How can a small helical protein grip a surface where greasy and charged side chains lie side by side? That is the problem posed by this histidine kinase from Enterobacterales, whose sequence here may cover just one domain. The site mixes helical leucines, isoleucine and valine with acids and bases, and continues into a loop bearing aspartates and a tyrosine.

Target sequence: MEQITSTESQLAESFKDLGAQYASEREVLSKIYNDLSHKNNTISNKDIILALLQLLEEEKDVIKLDIYRQALEIVVQQTPDDASY

Starting minibinder, 94 residues: SSLAGAIAAANKQKLEITKKVIRIVGSYVIEELRKRVKSPKRRARLIKENEAQVKKLVEQAEKIFAKGPVSDEGYLIIKVTAAKILINEFLKGQ

Computed backbone of the complex, before any changes:
């Protein structure tokens, strides 16, 4: 059963608890992907990037911020963009 | 290579990632406008305005990074702030 959720606050709440449990950027990215997959049939790297940017704006914990910053770098480097902008 | 060369290379990489984030968020906004805005005339106007704002933010990032090396904190703030501007300007209330 899919759970429909698209709010940034729901993602931020999920990562408050998981930040203490996860040591690596890959685990954070997997959790974001899994949480988003409950809402949508398709999840793009753009969706993950937007979730990370929300977390970075709201988070105060220096350790969690460092993990989220590095996770963002990983996904952005893997994401195609339209350089013609 | 030299310390100064390493700092310049890191700063160039930060700029390229920043521009990429701005473009990715801009593309996301366009996708959301197509889903949320029913009027074809209003949708087209907002997409055009978003594209102009993306170009402006990229140019501003280029100017900031041209003034000298940007700290890791400043680099993060620039990316998050640019994303927030695009989201709030075009998607808030849509």
């Amino acid at each position: 059963m899919e759970q429909i959720t698209s709010t940034e606050s729901q993602l931020a709440e999920s990562f408050k608890d998981l930040g203490a449990q996860y040591a690596s950027e890959r685990e954070v990215l997997s959790k974001i992907y899994n949480d988003l997959s409950h809402k949508n049939n398709t999840i793009s790297n753009k969706d993950i990037i937007l979730a990370l940017l929300q977390l970075l704006e709201e988070e105060k914990d220096v350790i969690k911020l460092d993990i989220y910053r590095q996770a963002l770098e990983i996904v952005v480097q893997q994401t195609p963009d339209d350089a013609s902008y | 290579s030299s310390l100064a060369g390493a700092i310049a290379a890191a700063n160039k990489q930060k700029l390229e990632i920043t521009k990429k984030v701005i473009r990715i968020v801009g593309s996301y906004v366009i996708e959301e406008l197509r889903k949320r805005v029913k009027s074809p005339k209003r949708r087209a106007r907002l997409i055009k305005e978003n594209e102009a704002q993306v170009k402006k933010l990229v140019e501003q990032a280029e100017k900031i990074f041209a003034k000298g090396p940007v700290s890791d904190e400043g680099y993060l703030i620039i990316k998050v702030t640019a994303a927030k501007i695009l989201i709030n300007e075009f998607l808030k209330g849509q």

All structures and effects on binding are computed rather than measured, reflecting how a structure prediction model judges the interface. Each mutant is built on the baseline, the best design so far, and compared with it. Target residues are marked as such; all others belong to the binder.

What does I17L do in helix 1? Predicted affinity is essentially unchanged, and the baseline keeps I17. Both isomers only graze target E73, V76 and Q77, so moving the branch point seems to matter little, although R23 loses its packing against target D81.

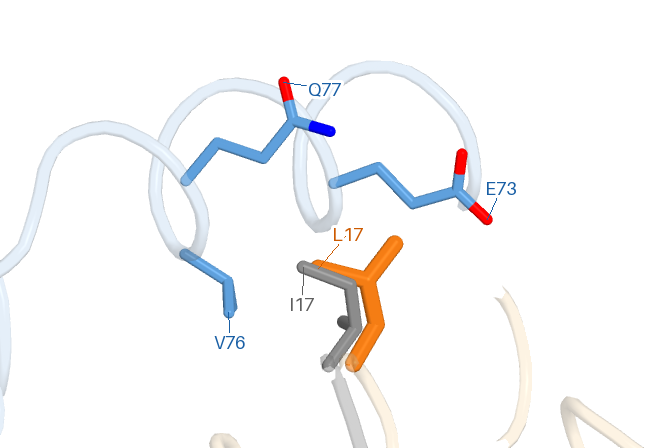
I17L beside target E73, V76 and Q77, with the old side chain gray, the new one orange and target residues blue. Each close-up shows one of several predicted models, with close polar atoms joined by dashes; the description keeps to bonds found in a majority of the models.

How does R23W fare in the same helix? Predicted affinity falls sharply, and the mutation is dropped. Arginine forms a salt bridge with target D81 and lies against target Y85. Tryptophan cannot supply that charge, a plausible cause, but the mutant's placement is too uncertain to reveal new contacts.

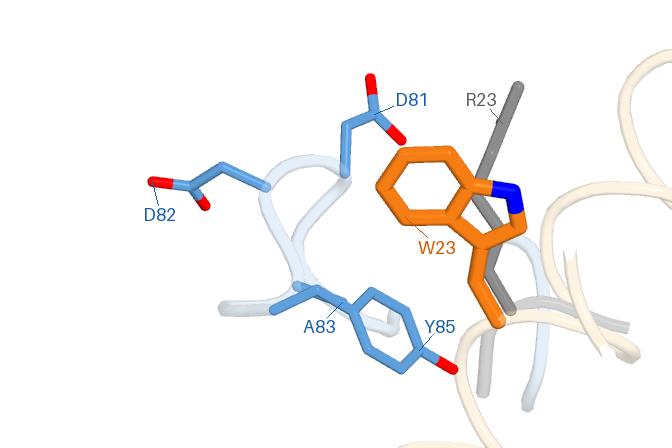
R23W with target D81, D82, A83 and Y85.

What follows from L76Q in helix 3? The modelled interface deteriorates, so leucine stays. It rests against target L56 and R69, where a polar amide probably suits the hydrocarbon surfaces less well. No reliable binding arrangement emerges for the mutant.

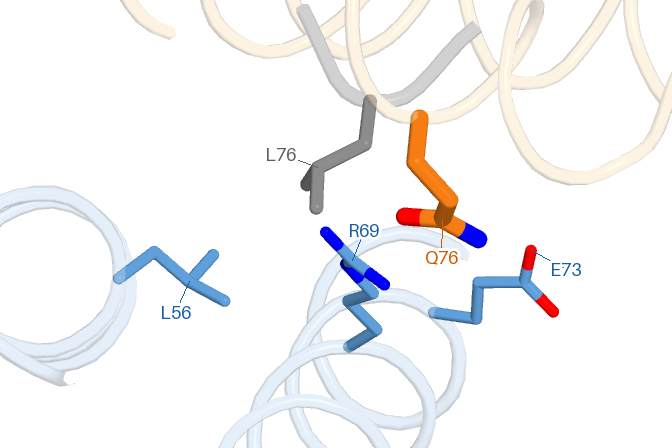
L76Q with target L56, R69 and E73.

What is the effect of V25L in helix 1? Predicted affinity falls, and valine is retained. V25 just reaches target L50 and L53. A longer side chain may crowd this spot, though the mutant is not positioned confidently enough to tell.

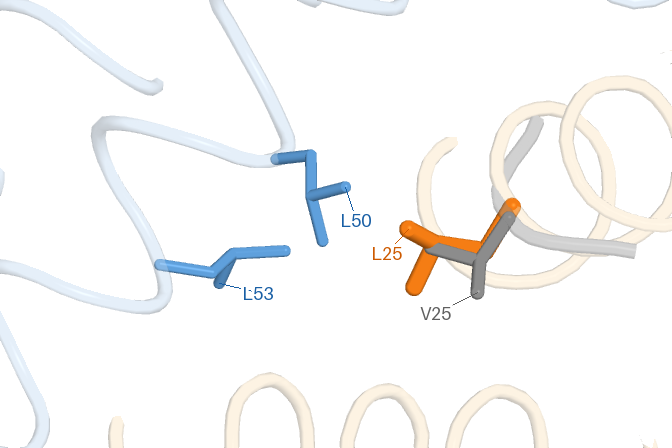
V25L near target L50 and L53.

Farther along helix 1, what comes of I30W? The modelled interface deteriorates greatly, leaving the baseline as it is. I30 has no consistent target contact here, and the mutant has no dependable placement, so contacts do not explain the loss.

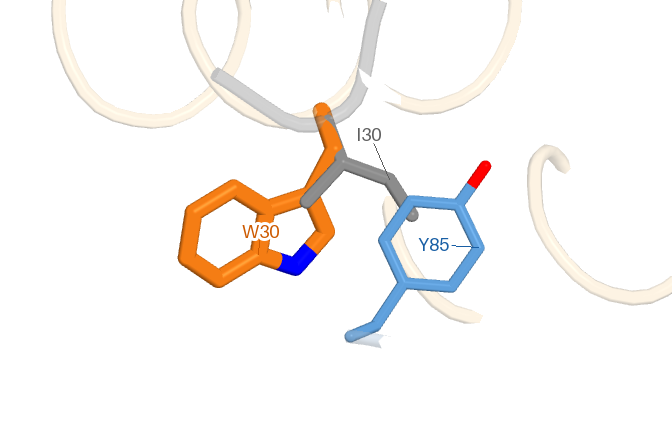
I30W near target Y85.

How does R23I compare with the baseline? Predicted affinity falls, and arginine stays. The mutant's binding geometry is uncertain, but isoleucine, like tryptophan, cannot form the salt bridge to target D81. Hydrophobic bulk appears to be a poor substitute for charge here.

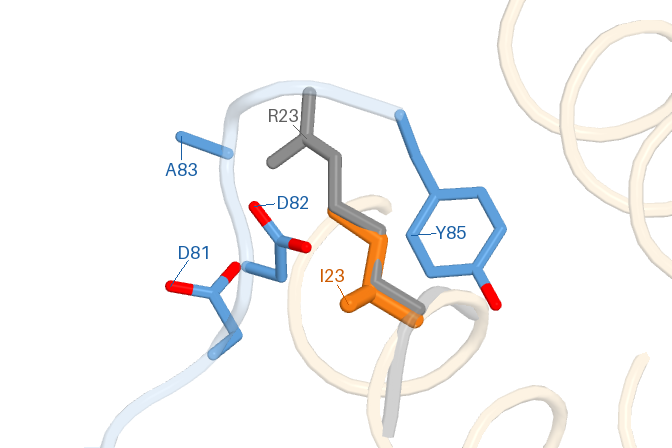
R23I laid onto the baseline's pose, with target D81, D82, A83 and Y85.

What happens with A10R, early in helix 1? Predicted affinity rises, and this mutant becomes the baseline. Alanine has no lasting target contact, whereas arginine forms a salt bridge with target E73, apparently outweighing the like charge of target R69 nearby. Elsewhere, I17 settles against target E73, E31 against target K46 and V80 against target L56. In exchange, K79 gives up its own bridge to target E73, K20 its hydrogen bond to the backbone of target Q77, and R23 its packing with target D81.

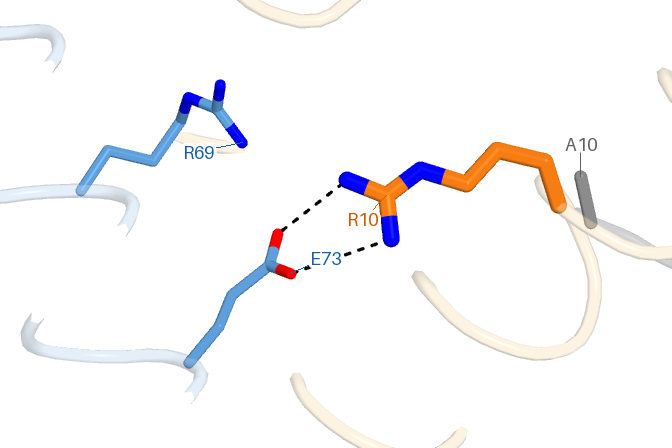
A10R with target R69 and E73.

In helix 2, what does N50Q bring? Predicted affinity falls steeply, and the mutation is set aside. N50 hydrogen-bonds to target Y85. Glutamine carries the same amide one carbon farther out, which may fit poorly, but its contacts cannot be assigned with confidence.

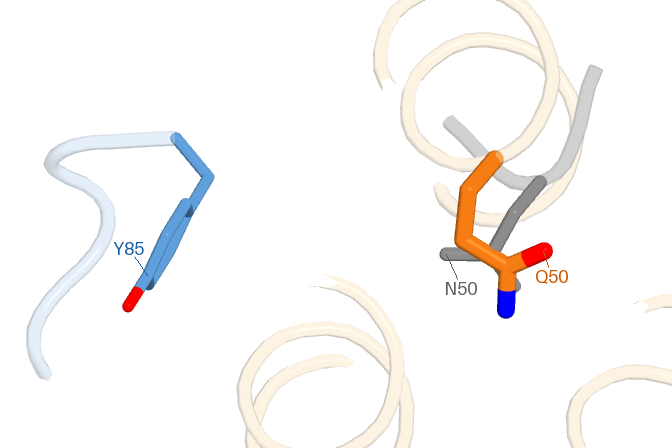
N50Q beside target Y85.

And N50L, at the same position? Predicted affinity holds about level, so the baseline keeps asparagine. Leucine makes no regular target contact, and V80 loses its packing with target L56. The hydrogen bond to target Y85 thus looks dispensable, and losing it would not by itself explain the glutamine result.

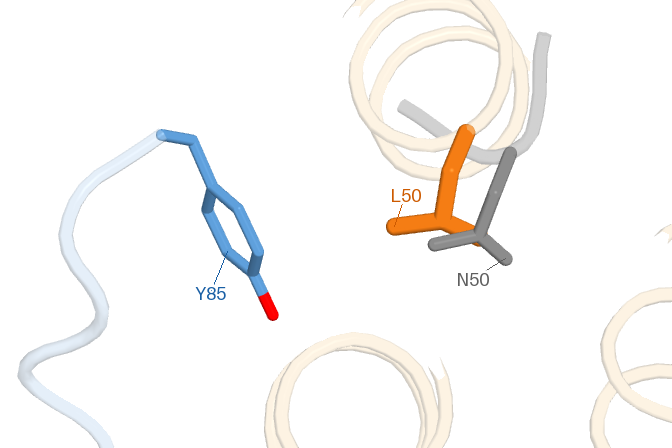
N50L beside target Y85.

What does the neighboring charge reversal, E51K, do? The modelled interface improves, and E51K joins A10R in the baseline. Glutamate only brushes target Y85, while lysine lies against it. Its long hydrocarbon stem probably suits the ring, and a positive charge may be more welcome near this acidic loop, although no new salt bridge appears.

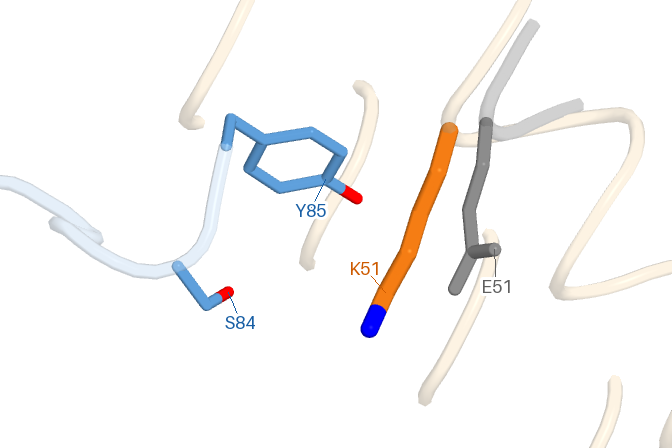
E51K with target S84 and Y85.

Back in helix 1, how does R23G turn out? Predicted affinity falls a long way, and R23 remains. Glycine loses the bridge to target D81 and hardly reaches target Y85. K20 switches from packing against target D81 to pairing with its charge, evidently without making up the difference. Glycine may also loosen the helix, but the missing charge is common to every replacement tried here.

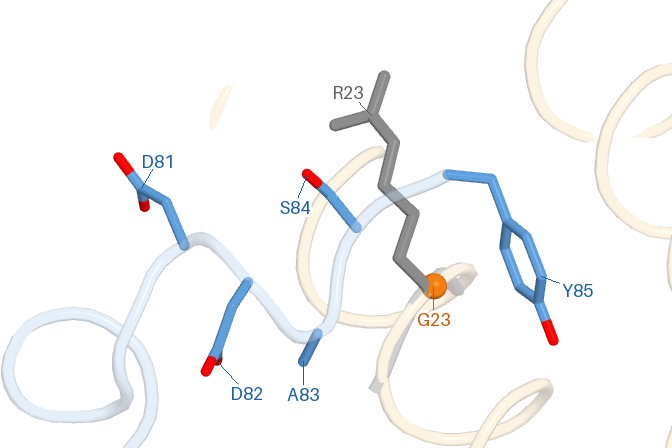
R23G with the target loop from D81 to Y85.

One turn along, what results from S27N? The modelled interface deteriorates markedly, so serine is kept. In the baseline, S27 is linked to target Y85 by a backbone hydrogen bond; asparagine lacks this link and merely skims target K46. The small serine may be what lets the target loop approach closely.

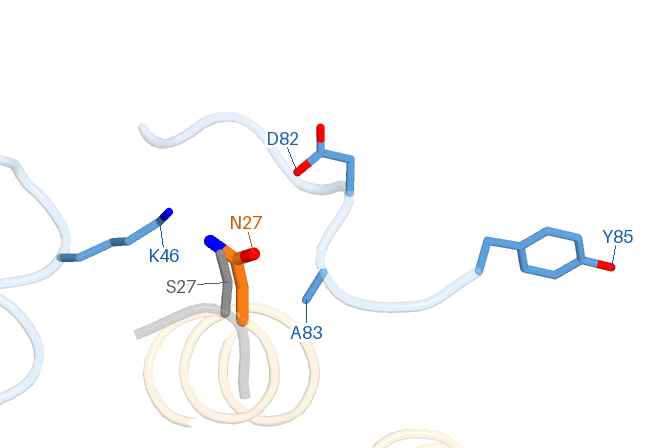
S27N with target K46, D82, A83 and Y85.

What about Y28F, next door? Predicted affinity falls, and tyrosine stays. Both rings sit against target L50, and the mutant even adds packing between S27 and target Y85. The contacts leave the preference for the hydroxyl unexplained.

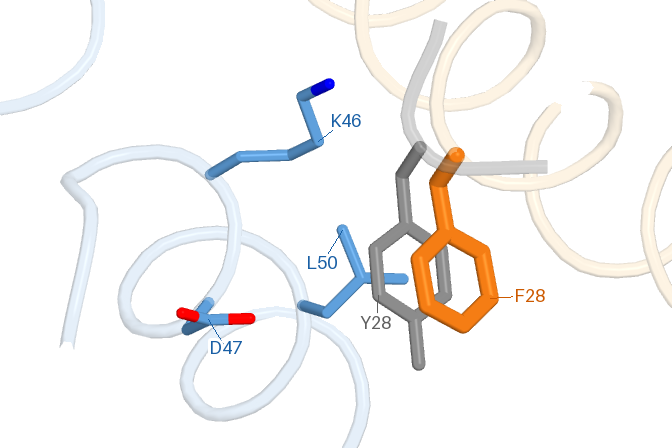
Y28F with target K46, D47 and L50.

How does the baseline respond to R10L? Predicted affinity falls heavily, and arginine is retained. Leucine loses the salt bridge to target E73 and finds no stable partner. K79 regains its bridge to target E73 but leaves target L72, V25 meets target L50, and S27 replaces R23 in packing against target Y85. Since both alanine and leucine trail arginine, reach combined with positive charge is probably what counts.

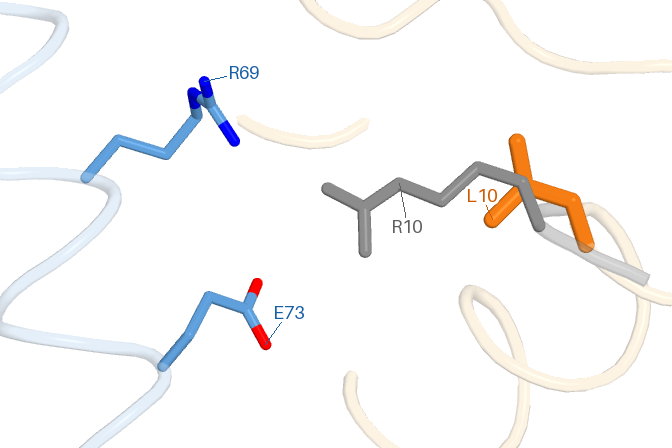
R10L with target R69 and E73.

In helix 3, what does K79R change? The modelled interface deteriorates, and lysine remains. Either side chain leans on target L72, but the mutant loses a backbone hydrogen bond between G26 and target Y85. The broader arginine tip may shift the binder enough to disturb that separate contact.

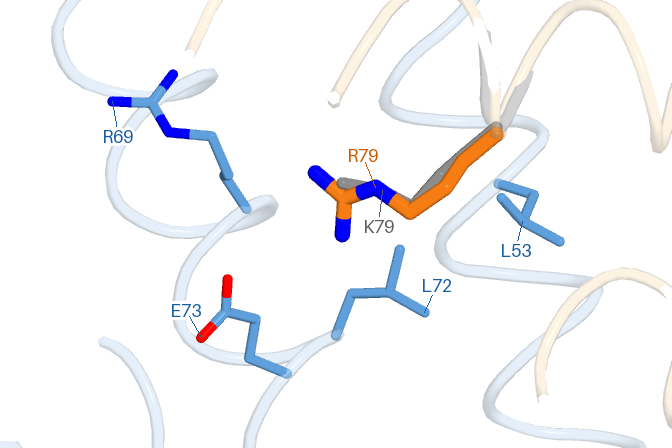
K79R with target L53, R69, L72 and E73.

What is the outcome of L76I, in the same helix? Predicted affinity rises, and the mutation enters the baseline. Leucine at this stage contacts target L56 and L65; isoleucine keeps the first and trades the second for target R69. D72 also comes to rest against target R69, while nearing the like charge of target D66. Taken with L76Q, this suggests a nonpolar site where side-chain shape matters.

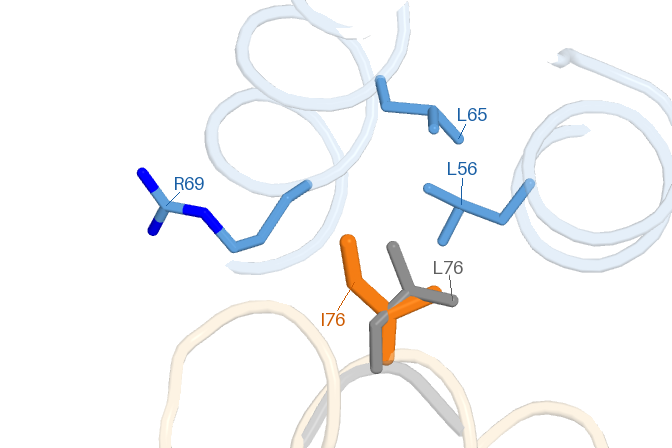
L76I with target L56, L65 and R69.

The best design overall is A10R+E51K+L76I, with a confidently modelled interface and predicted affinity far above the start: SSLAGAIAARNKQKLEITKKVIRIVGSYVIEELRKRVKSPKRRARLIKENKAQVKKLVEQAEKIFAKGPVSDEGYIIIKVTAAKILINEFLKGQ

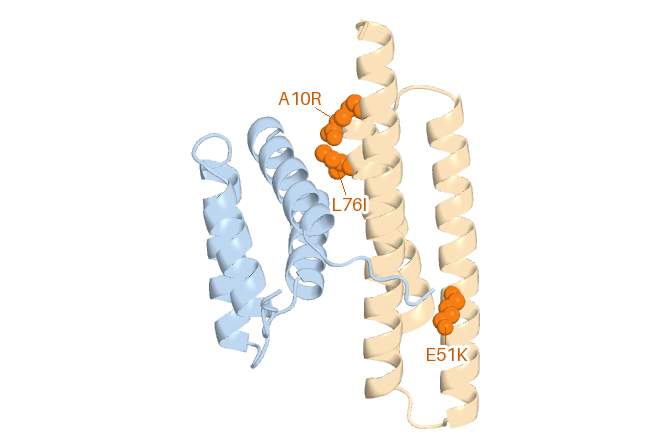
The whole final complex, target pale blue and binder pale orange, with the side chains changed by A10R+E51K+L76I as orange spheres.

The predictions favor a nonpolar core bordered by matched charges. In the core, I17 and V21 cover target V76, I24 meets target I49, Y28 meets target L50, and I76 and V80 share target L56. Around it, long basic side chains at 10, 23 and 84 pair with target E73, D81 and E57 respectively, while acids at 31 and 72 pair with target K46 and R69. The target loop is held by K20, which hydrogen-bonds to its backbone, and by G26, S27, I30, K51 and V54 around target Y85.

The same predictions argue against uncharged residues at 10 or 23, a polar amide at 76, and the larger side chains tried at 25, 27 and 30. They also favor keeping tyrosine at 28 and lysine at 79 and avoiding glutamine at 50, however conservative those swaps look.